The starting design is a 124-residue nanobody directed at a PepSY domain-containing protein from Alphaproteobacteria. All structures and binding effects described here come from computation, not from experiment.

Target: MLAADEHDDVLKAIKRGELMSYAKIKRIAESKLNGVVVGQQLRRTNRGWQYDLRIRRKDGKVLVAIVDARTGRIVATR

Starting nanobody: DVQLVESGGGLVQPGGSLRLSCAYSGSVSNLVILDWYRQAPGKERELVAGITAGDGGYADSTNYADSVKGRFTISRDSAKNTVYLQMNSLKPEDTAVYYCNALKLGETGGRNYWGQGTQVTVSS

Predicted starting complex, target first:
């Protein structure tokens, strides 16, 4: 969970178009990875804001997708 | 449905340049990601460069694989429904079939569309 001042910063960034909304990021990731997001965490990194998405695939396995919060790009999977 | 057609591939010497085009047509509203992928013989398809469409009048954003940063440039001409990949300083390692990909979002999910590919060969 983000701190209150971090939450406000994220909302302002989304409003300015600097970050993609979570709803859109979720739909992109689920479509690209053919799975369902079952958990998410937004975190600040040296490269900017990133989501760690836990995605359950149809075989029941869960992977973690690292997603750039500005662009919606999947930058890594574990 | 969305149709994607790549063009601009060919044979080029190392250090040369090519510009690939991807014309997209059909039901083209709500295309949120436009990507170039490539696949070399015996290897898996890999992302080369992509555009994420901006929302609500915000600018598009671009992304590149580390192996092509500084050499390749992706761009879009929305009036022509075309995505370009300018490839400079080409290396033999860039030899591959290049594919255009588009992600169209619906209300609850999305659909990927792929072109048929265009061959790029970098050889002396």
């Amino acid at each position: 969970m983000l701190a209150a001042d971090e939450h406000d910063d994220v909302l302002k960034a989304i409003k300015r178009g600097e970050l993609m909304s979570y709803a859109k990021i979720k739909r992109i990731a689920e479509s690209k990875l053919n799975g369902v997001v079952v958990g998410q965490q937004l975190r600040r990194t040296n490269r900017g804001w990133q989501y760690d998405l836990r995605i359950r695939r149809k075989d029941g396995k869960v992977l973690v997708a690292i997603v750039d919060a500005r662009t919606g790009r999947i930058v890594a999977t574990r | 449905d969305v149709q994607l057609v790549e063009s601009g591939g060919g044979l080029v010497q190392p250090g040369g340049s090519l510009r690939l085009s991807c014309a997209y047509s059909g039901s083209v509203s709500n295309l949120v990601i436009l990507d170039w992928y490539r696949q070399a013989p015996g290897k898996e398809r890999e992302l080369v460069a992509g555009i994420t469409a901006g929302d609500g009048g915000y600018a598009d954003s671009t992304n590149y694989a580390d192996s092509v940063k500084g050499r390749f440039t992706i761009s879009r001409d929305s009036a022509k429904n075309t995505v370009y990949l300018q490839m400079n300083s080409l290396k033999p390692e860039d030899t591959a079939v290049y594919y255009c990909n588009a992600l169209k979002l619906g209300e609850t999910g999305g659909r990927n569309y792929w072109g048929q590919g265009t061959q790029v060969t970098v050889s002396s």

Residues are numbered sequentially along each chain, not by an antibody scheme.

The nanobody sits against a positively charged, helical face of the target and its neighboring loops. In CDR1, V32 rests on the target's K24 and I28, I33 also touches I28, and D35 forms salt bridges with the target's K32 and R73. In CDR2, T52 hydrogen-bonds to the backbone of target T71, D55 pairs with target K24, and Y58 lies on target R16 and G17. Framework residue N63 leans on target R73.

CDR3 follows the helix. Its L103 covers the target's I28 and S31, and L105 covers K24 and R27. The backbones of binder G106 and G110 hydrogen-bond to target R27 and S31 respectively, while N101 and N112 bond to target K32.

Each mutant is built on, and compared with, the best design so far, called the template.

## Mutant 1: V32F/L105D

V32F/L105D is predicted to be deleterious. Both original side chains lie against the target's K24, and the mutant cannot be placed reliably. Phenylalanine may crowd the helix, or aspartate may lose more in nonpolar packing than it gains from nearby positive charges.

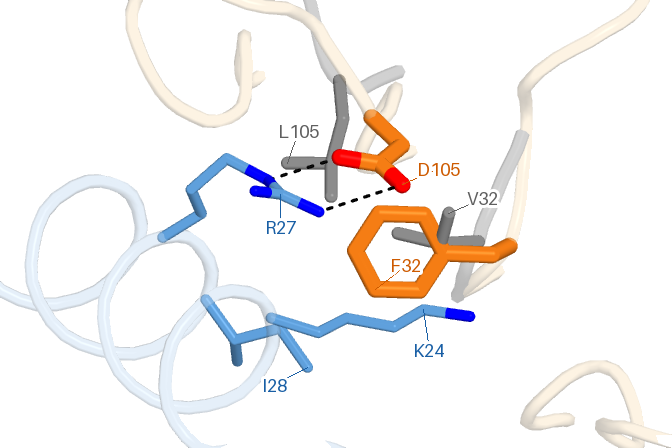
V32F and L105D near target K24, R27 and I28, with old side chains gray, new ones orange and target residues blue. In every panel, a dashed line is a polar contact in that particular model; only those that persist from model to model count as bonds in the text.

## Mutant 2: I33D/D35E

With I33D/D35E, predicted affinity falls. No dependable binding mode emerges. One mutation puts a charge where CDR1 touched the target's hydrophobic I28, and the other lengthens the acid bridging target K32 and R73. Either could be responsible.

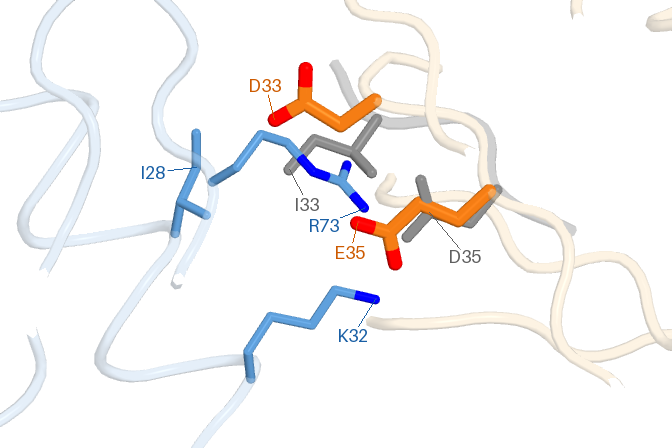
I33D and D35E laid onto the template's pose, beside target I28, K32 and R73.

## Mutant 3: I33Q

I33Q comes out ahead in the prediction and becomes the template. Isoleucine touched the target's I28, whereas glutamine lies against target R73, and the binder's L105 now reaches I28 as well. A flexible, polar side chain plausibly suits the arginine's surroundings, while the hydrophobic spot stays covered.

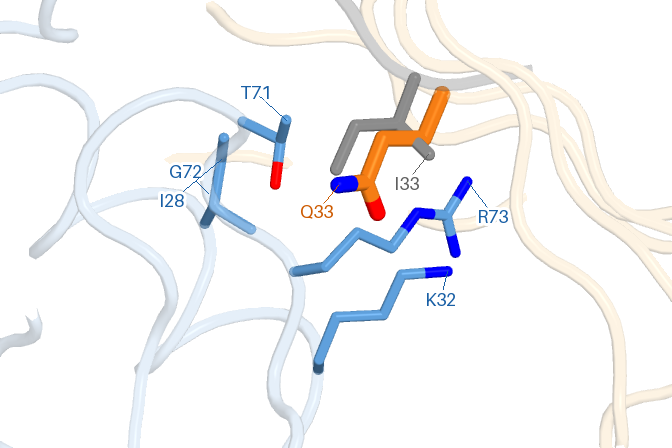
I33Q among target I28, K32, T71, G72 and R73.

## Mutant 4: V28I

V28I is predicted to be neutral, so the template stays. Neither valine nor isoleucine at this CDR1 position keeps contact with the target, which probably leaves the added carbon nothing to do.

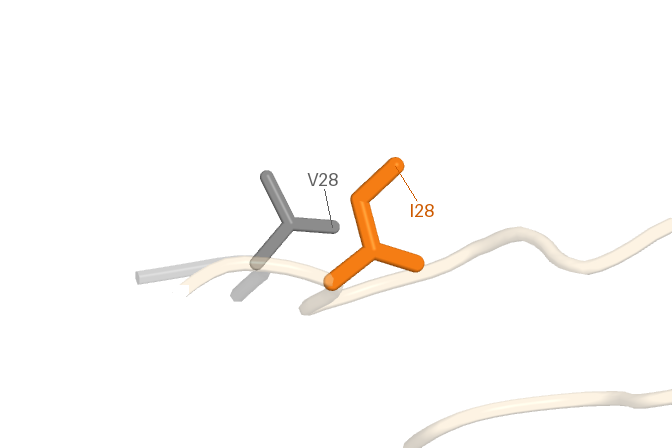
V28I, with no target residue close enough to draw.

## Mutant 5: D55E/L103I

D55E/L103I is less likely to bind, by the model. E55 keeps the salt bridge to target K24 and adds packing there, and the binder's Q33 gains hydrogen bonds to target K32 and the T71 backbone. However, I103 loses leucine's contact with target I28, and N101 releases target K32. Isoleucine's branching near the backbone may fit this helix poorly, though it is not tested alone.

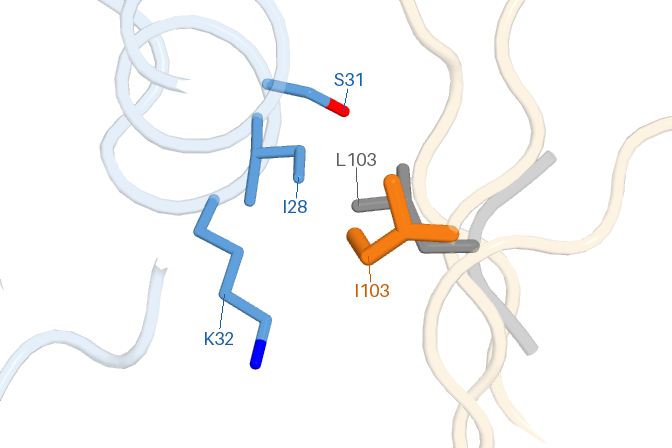
L103I beside target I28, S31 and K32.

## Mutant 6: T108A/G110H

Predicted affinity falls sharply with T108A/G110H. The model finds no convincing placement. T108 only grazes the target's R27, but the backbone of G110 bonds to target S31. Histidine is the likelier culprit, since so close an approach may leave little room for a side chain.

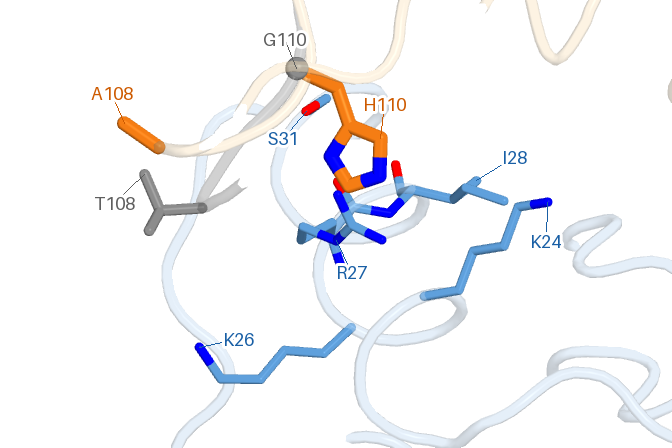
T108A and G110H laid onto the template's pose, near target R27, I28 and S31.

## Mutant 7: V32W/G56S

V32W/G56S comes out far behind in the prediction. Its position on the target is uncertain. Tryptophan may be too large for valine's place against the helix, echoing the earlier phenylalanine. Serine could also restrict CDR2 where G56 brushes target R16.

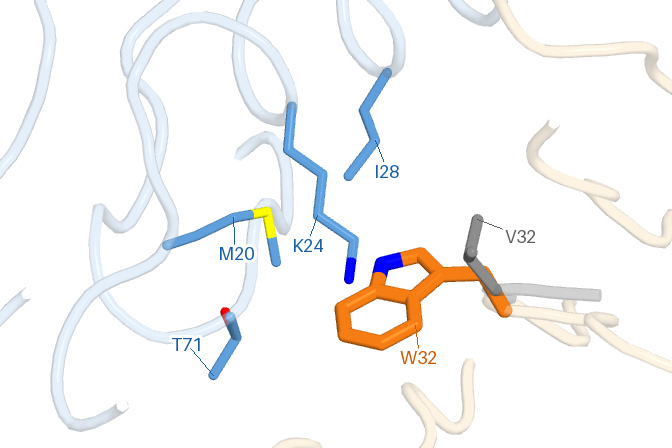
V32W near target M20, K24, I28 and T71.

## Mutant 8: N101D

N101D is predicted to be deleterious. Asparagine hydrogen-bonds to the target's K32, and although aspartate might seem a natural partner for lysine, no reliable complex results. The binder's D35 already pairs with that lysine, so another acid may bring repulsion and a cost for shedding water.

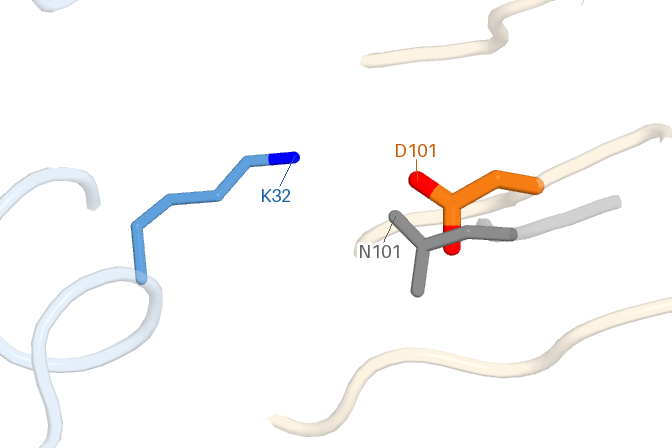
N101D beside target K32.

## Mutant 9: E107Y/N112G

The model rates E107Y/N112G much less likely to bind. It settles on no clear arrangement. E107 has only glancing contact with target R27, while N112 in this template bonds to the backbone of target S31. Glycine removes that side chain and may loosen CDR3, though the bulky tyrosine could contribute too.

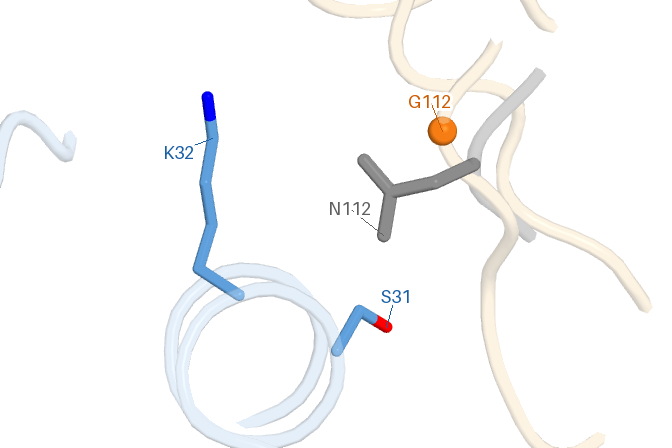
N112G near target S31 and K32.

## Mutant 10: D55V/L105E

For D55V/L105E, predicted affinity drops steeply. The docking becomes unreliable. Valine cannot form the salt bridge to target K24, and glutamate puts a charge where leucine covers target K24, R27 and I28. Lysine and arginine have long nonpolar stems, so their neighbors need not be acidic.

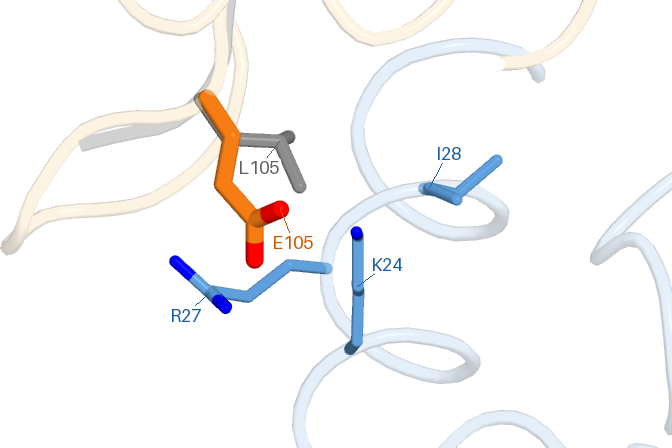
L105E laid onto the template's pose, beside target K24, R27 and I28.

## Mutant 11: D35E/G50S

D35E/G50S is predicted to be strongly deleterious. No trustworthy pose appears. Both mutations add bulk near the target's R73, which D35 pairs with and G50 just reaches. D35E has now fared badly with different partners, suggesting that the acid's length matters without proving it.

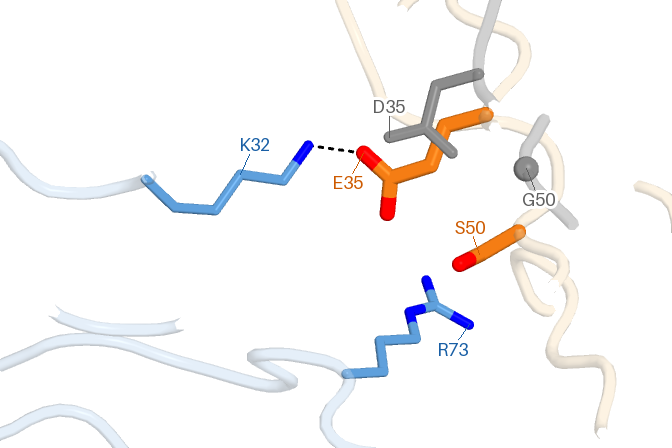
D35E and G50S near target K32 and R73.

## Mutant 12: Q33S/Y58G

Q33S/Y58G falls far behind in the prediction. The model cannot seat it with any certainty. Serine may be too short to reach target R73 as glutamine does, and glycine removes the ring now lying on target G17 and E18. The effects cannot be separated.

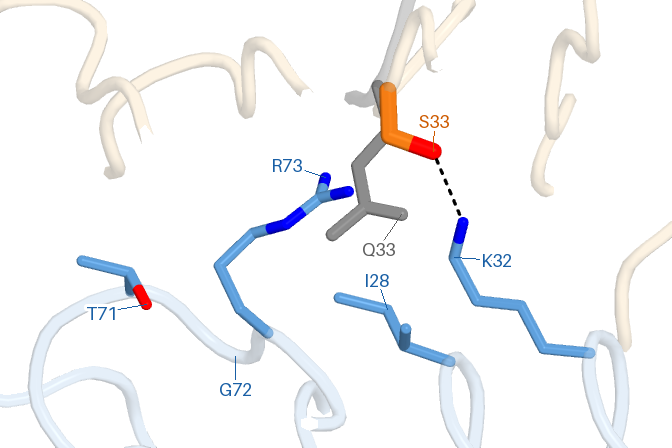
Q33S among target I28, K32, T71, G72 and R73.

## Mutant 13: D55E/R111K

D55E/R111K is predicted to be beneficial, and both mutations enter the template. The longer E55 again packs against the target's K24 while keeping its salt bridge. Binder residue 111 only skims target S31, as either arginine or lysine. The added packing may help, but neither mutation is isolated. The result does strengthen the suspicion against L103I in mutant 5.

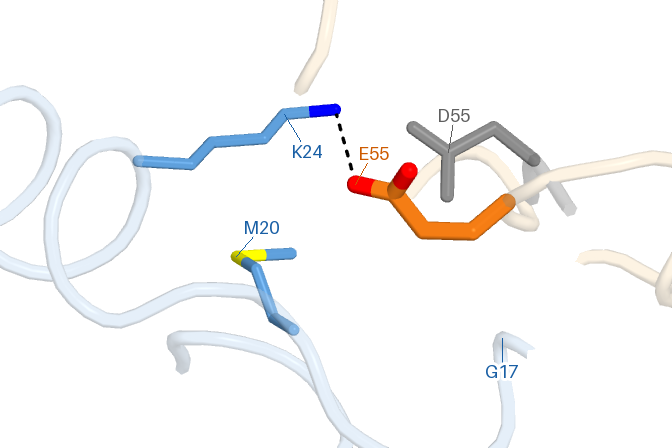
D55E near target G17, M20 and K24.

## Mutant 14: E55D/G106L

Predicted affinity falls with E55D/G106L. Returning to aspartate keeps the salt bridge to target K24 but gives up the packing. L106 preserves glycine's backbone hydrogen bond to target R27 and adds no new partner. The lost packing is a possible cause, though leucine may play a part.

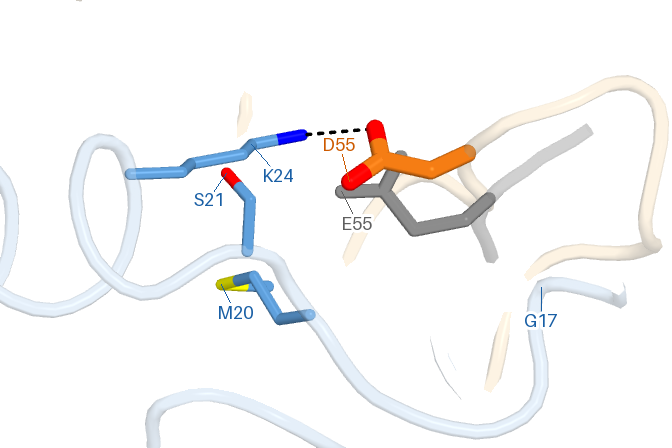
E55D near target G17, M20, S21 and K24.

## Mutant 15: E107D

E107D comes out level in the prediction and is not kept. Both acids make only marginal contact with the target's R27, so side-chain length seems to matter little here.

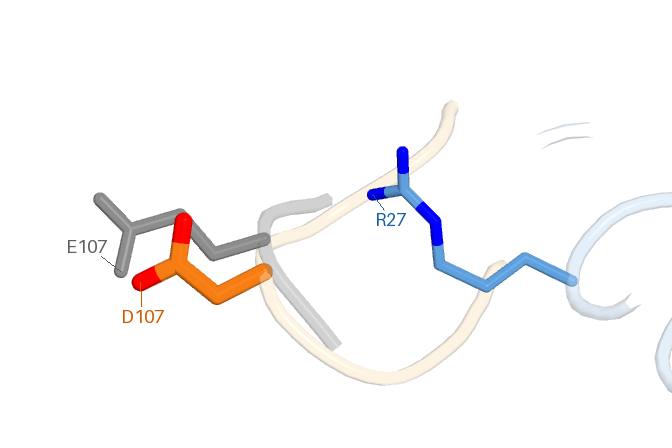
E107D beside target R27.

## Mutant 16: A53E/G106L

A53E/G106L leaves predicted affinity about unchanged, and the template stands. Binder residue 53 has no lasting target contact in either form, L106 retains the backbone bond to target R27, and E55 picks up contact with target G17. Leucine appears tolerable at 106, presumably because the bond there needs no particular side chain.

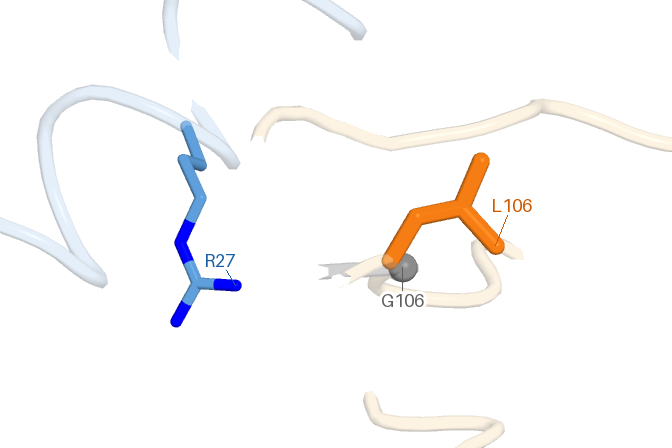
G106L beside target R27.

## Mutant 17: G54L/E55D

G54L/E55D is much more likely to bind, by the model, and becomes the template. G54 had no stable contact, but leucine reaches the target's T71, whose methyl group offers a nonpolar surface. D55 keeps the salt bridge to target K24 without glutamate's packing. Since E55D was also part of a mutant that came out behind, leucine is the likelier source of the gain, although it is not tested alone.

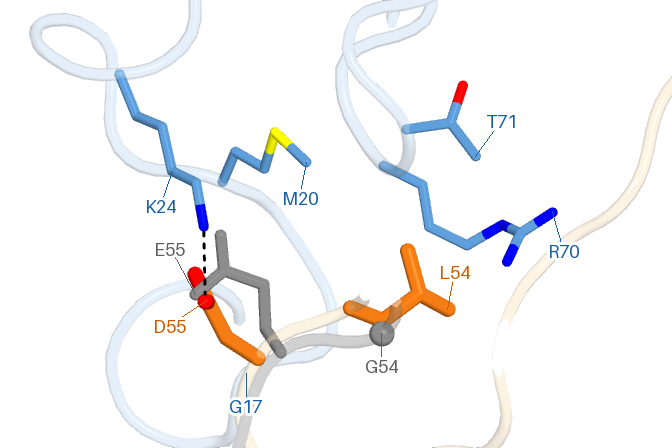
G54L and E55D near target M20, K24, R70 and T71.

## Mutant 18: G110Y

G110Y is predicted to be severely deleterious. Where glycine's backbone bonded to the target's S31, tyrosine leaves the model without a credible complex. This single mutation shows that the position is sensitive, probably because CDR3 needs glycine's small size or backbone freedom to lie against the helix.

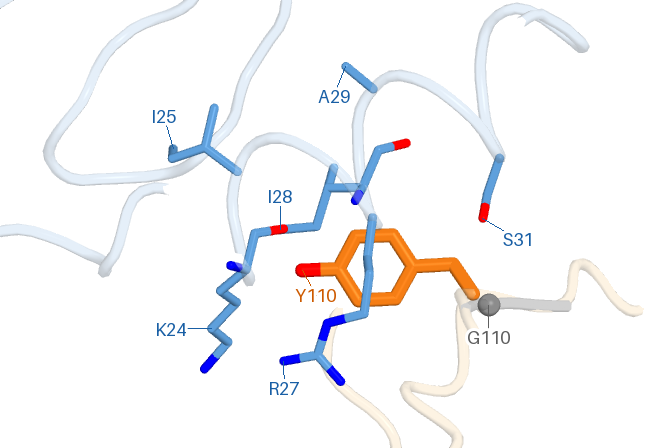
G110Y laid onto the template's pose, near target R27, I28 and S31.

## Mutant 19: L105V/G110N

L105V/G110N comes out far behind in the prediction. No well-defined binding mode is found. Valine may be too short to span target K24, R27 and I28 as leucine does. Asparagine, like histidine and tyrosine, adds a side chain where glycine approaches target S31, and that alone could explain the result.

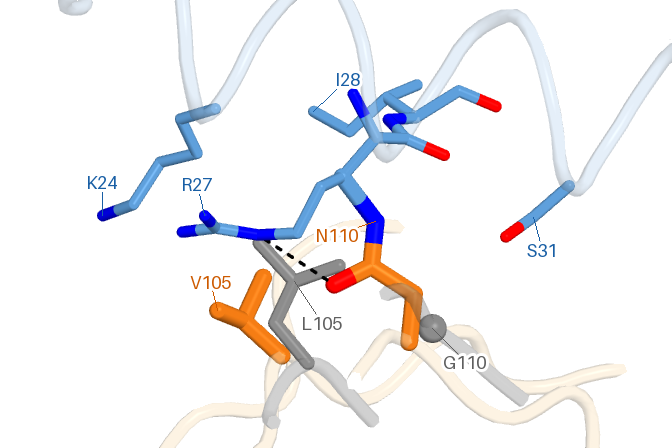
L105V and G110N near target K24, R27, I28 and S31.

## The resulting design

The best design overall is mutant 17, which differs from the start by I33Q/G54L/R111K, with position 55 back at aspartate. It is predicted to bind far better than the starting nanobody, and its modelled interface carries moderate confidence.

Final nanobody: DVQLVESGGGLVQPGGSLRLSCAYSGSVSNLVQLDWYRQAPGKERELVAGITALDGGYADSTNYADSVKGRFTISRDSAKNTVYLQMNSLKPEDTAVYYCNALKLGETGGKNYWGQGTQVTVSS

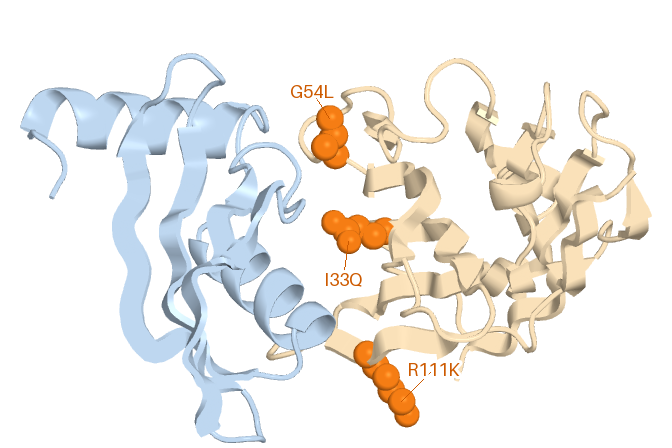
The whole final complex, with the target pale blue, the binder pale orange and side chains that differ from the start as orange spheres.

## What this target wants

Along the target's helix, the predictions favor moderately sized aliphatic side chains: binder V32 on target K24, L103 on I28 and K32, and L105 across K24, R27 and I28. CDR3 also holds the helix through hydrogen bonds from the backbones of G106 and G110 and from N101 and N112. Glycine at 110 and neutral asparagine at 101 are supported by single mutations.

Acids are favored in specific places: D35 against target K32 and R73, and aspartate or glutamate at 55 against target K24. At the target's loops, the predictions favor glutamine at 33, which in the final design bonds to the T71 backbone and rests on R73, and leucine at 54 against T71. Binder I51, T52 and N63 add hydrogen bonds to target R73, while Y58 covers target G17 and E18.

The predictions argue against replacing G110 or adding an acid at 101, however positive the target looks. On weaker evidence from paired mutations, they also disfavor aromatics at 32, isoleucine at 103, acids or valine at 105, a longer acid at 35, and losing the acid at 55 or the side chains at 58 and 112.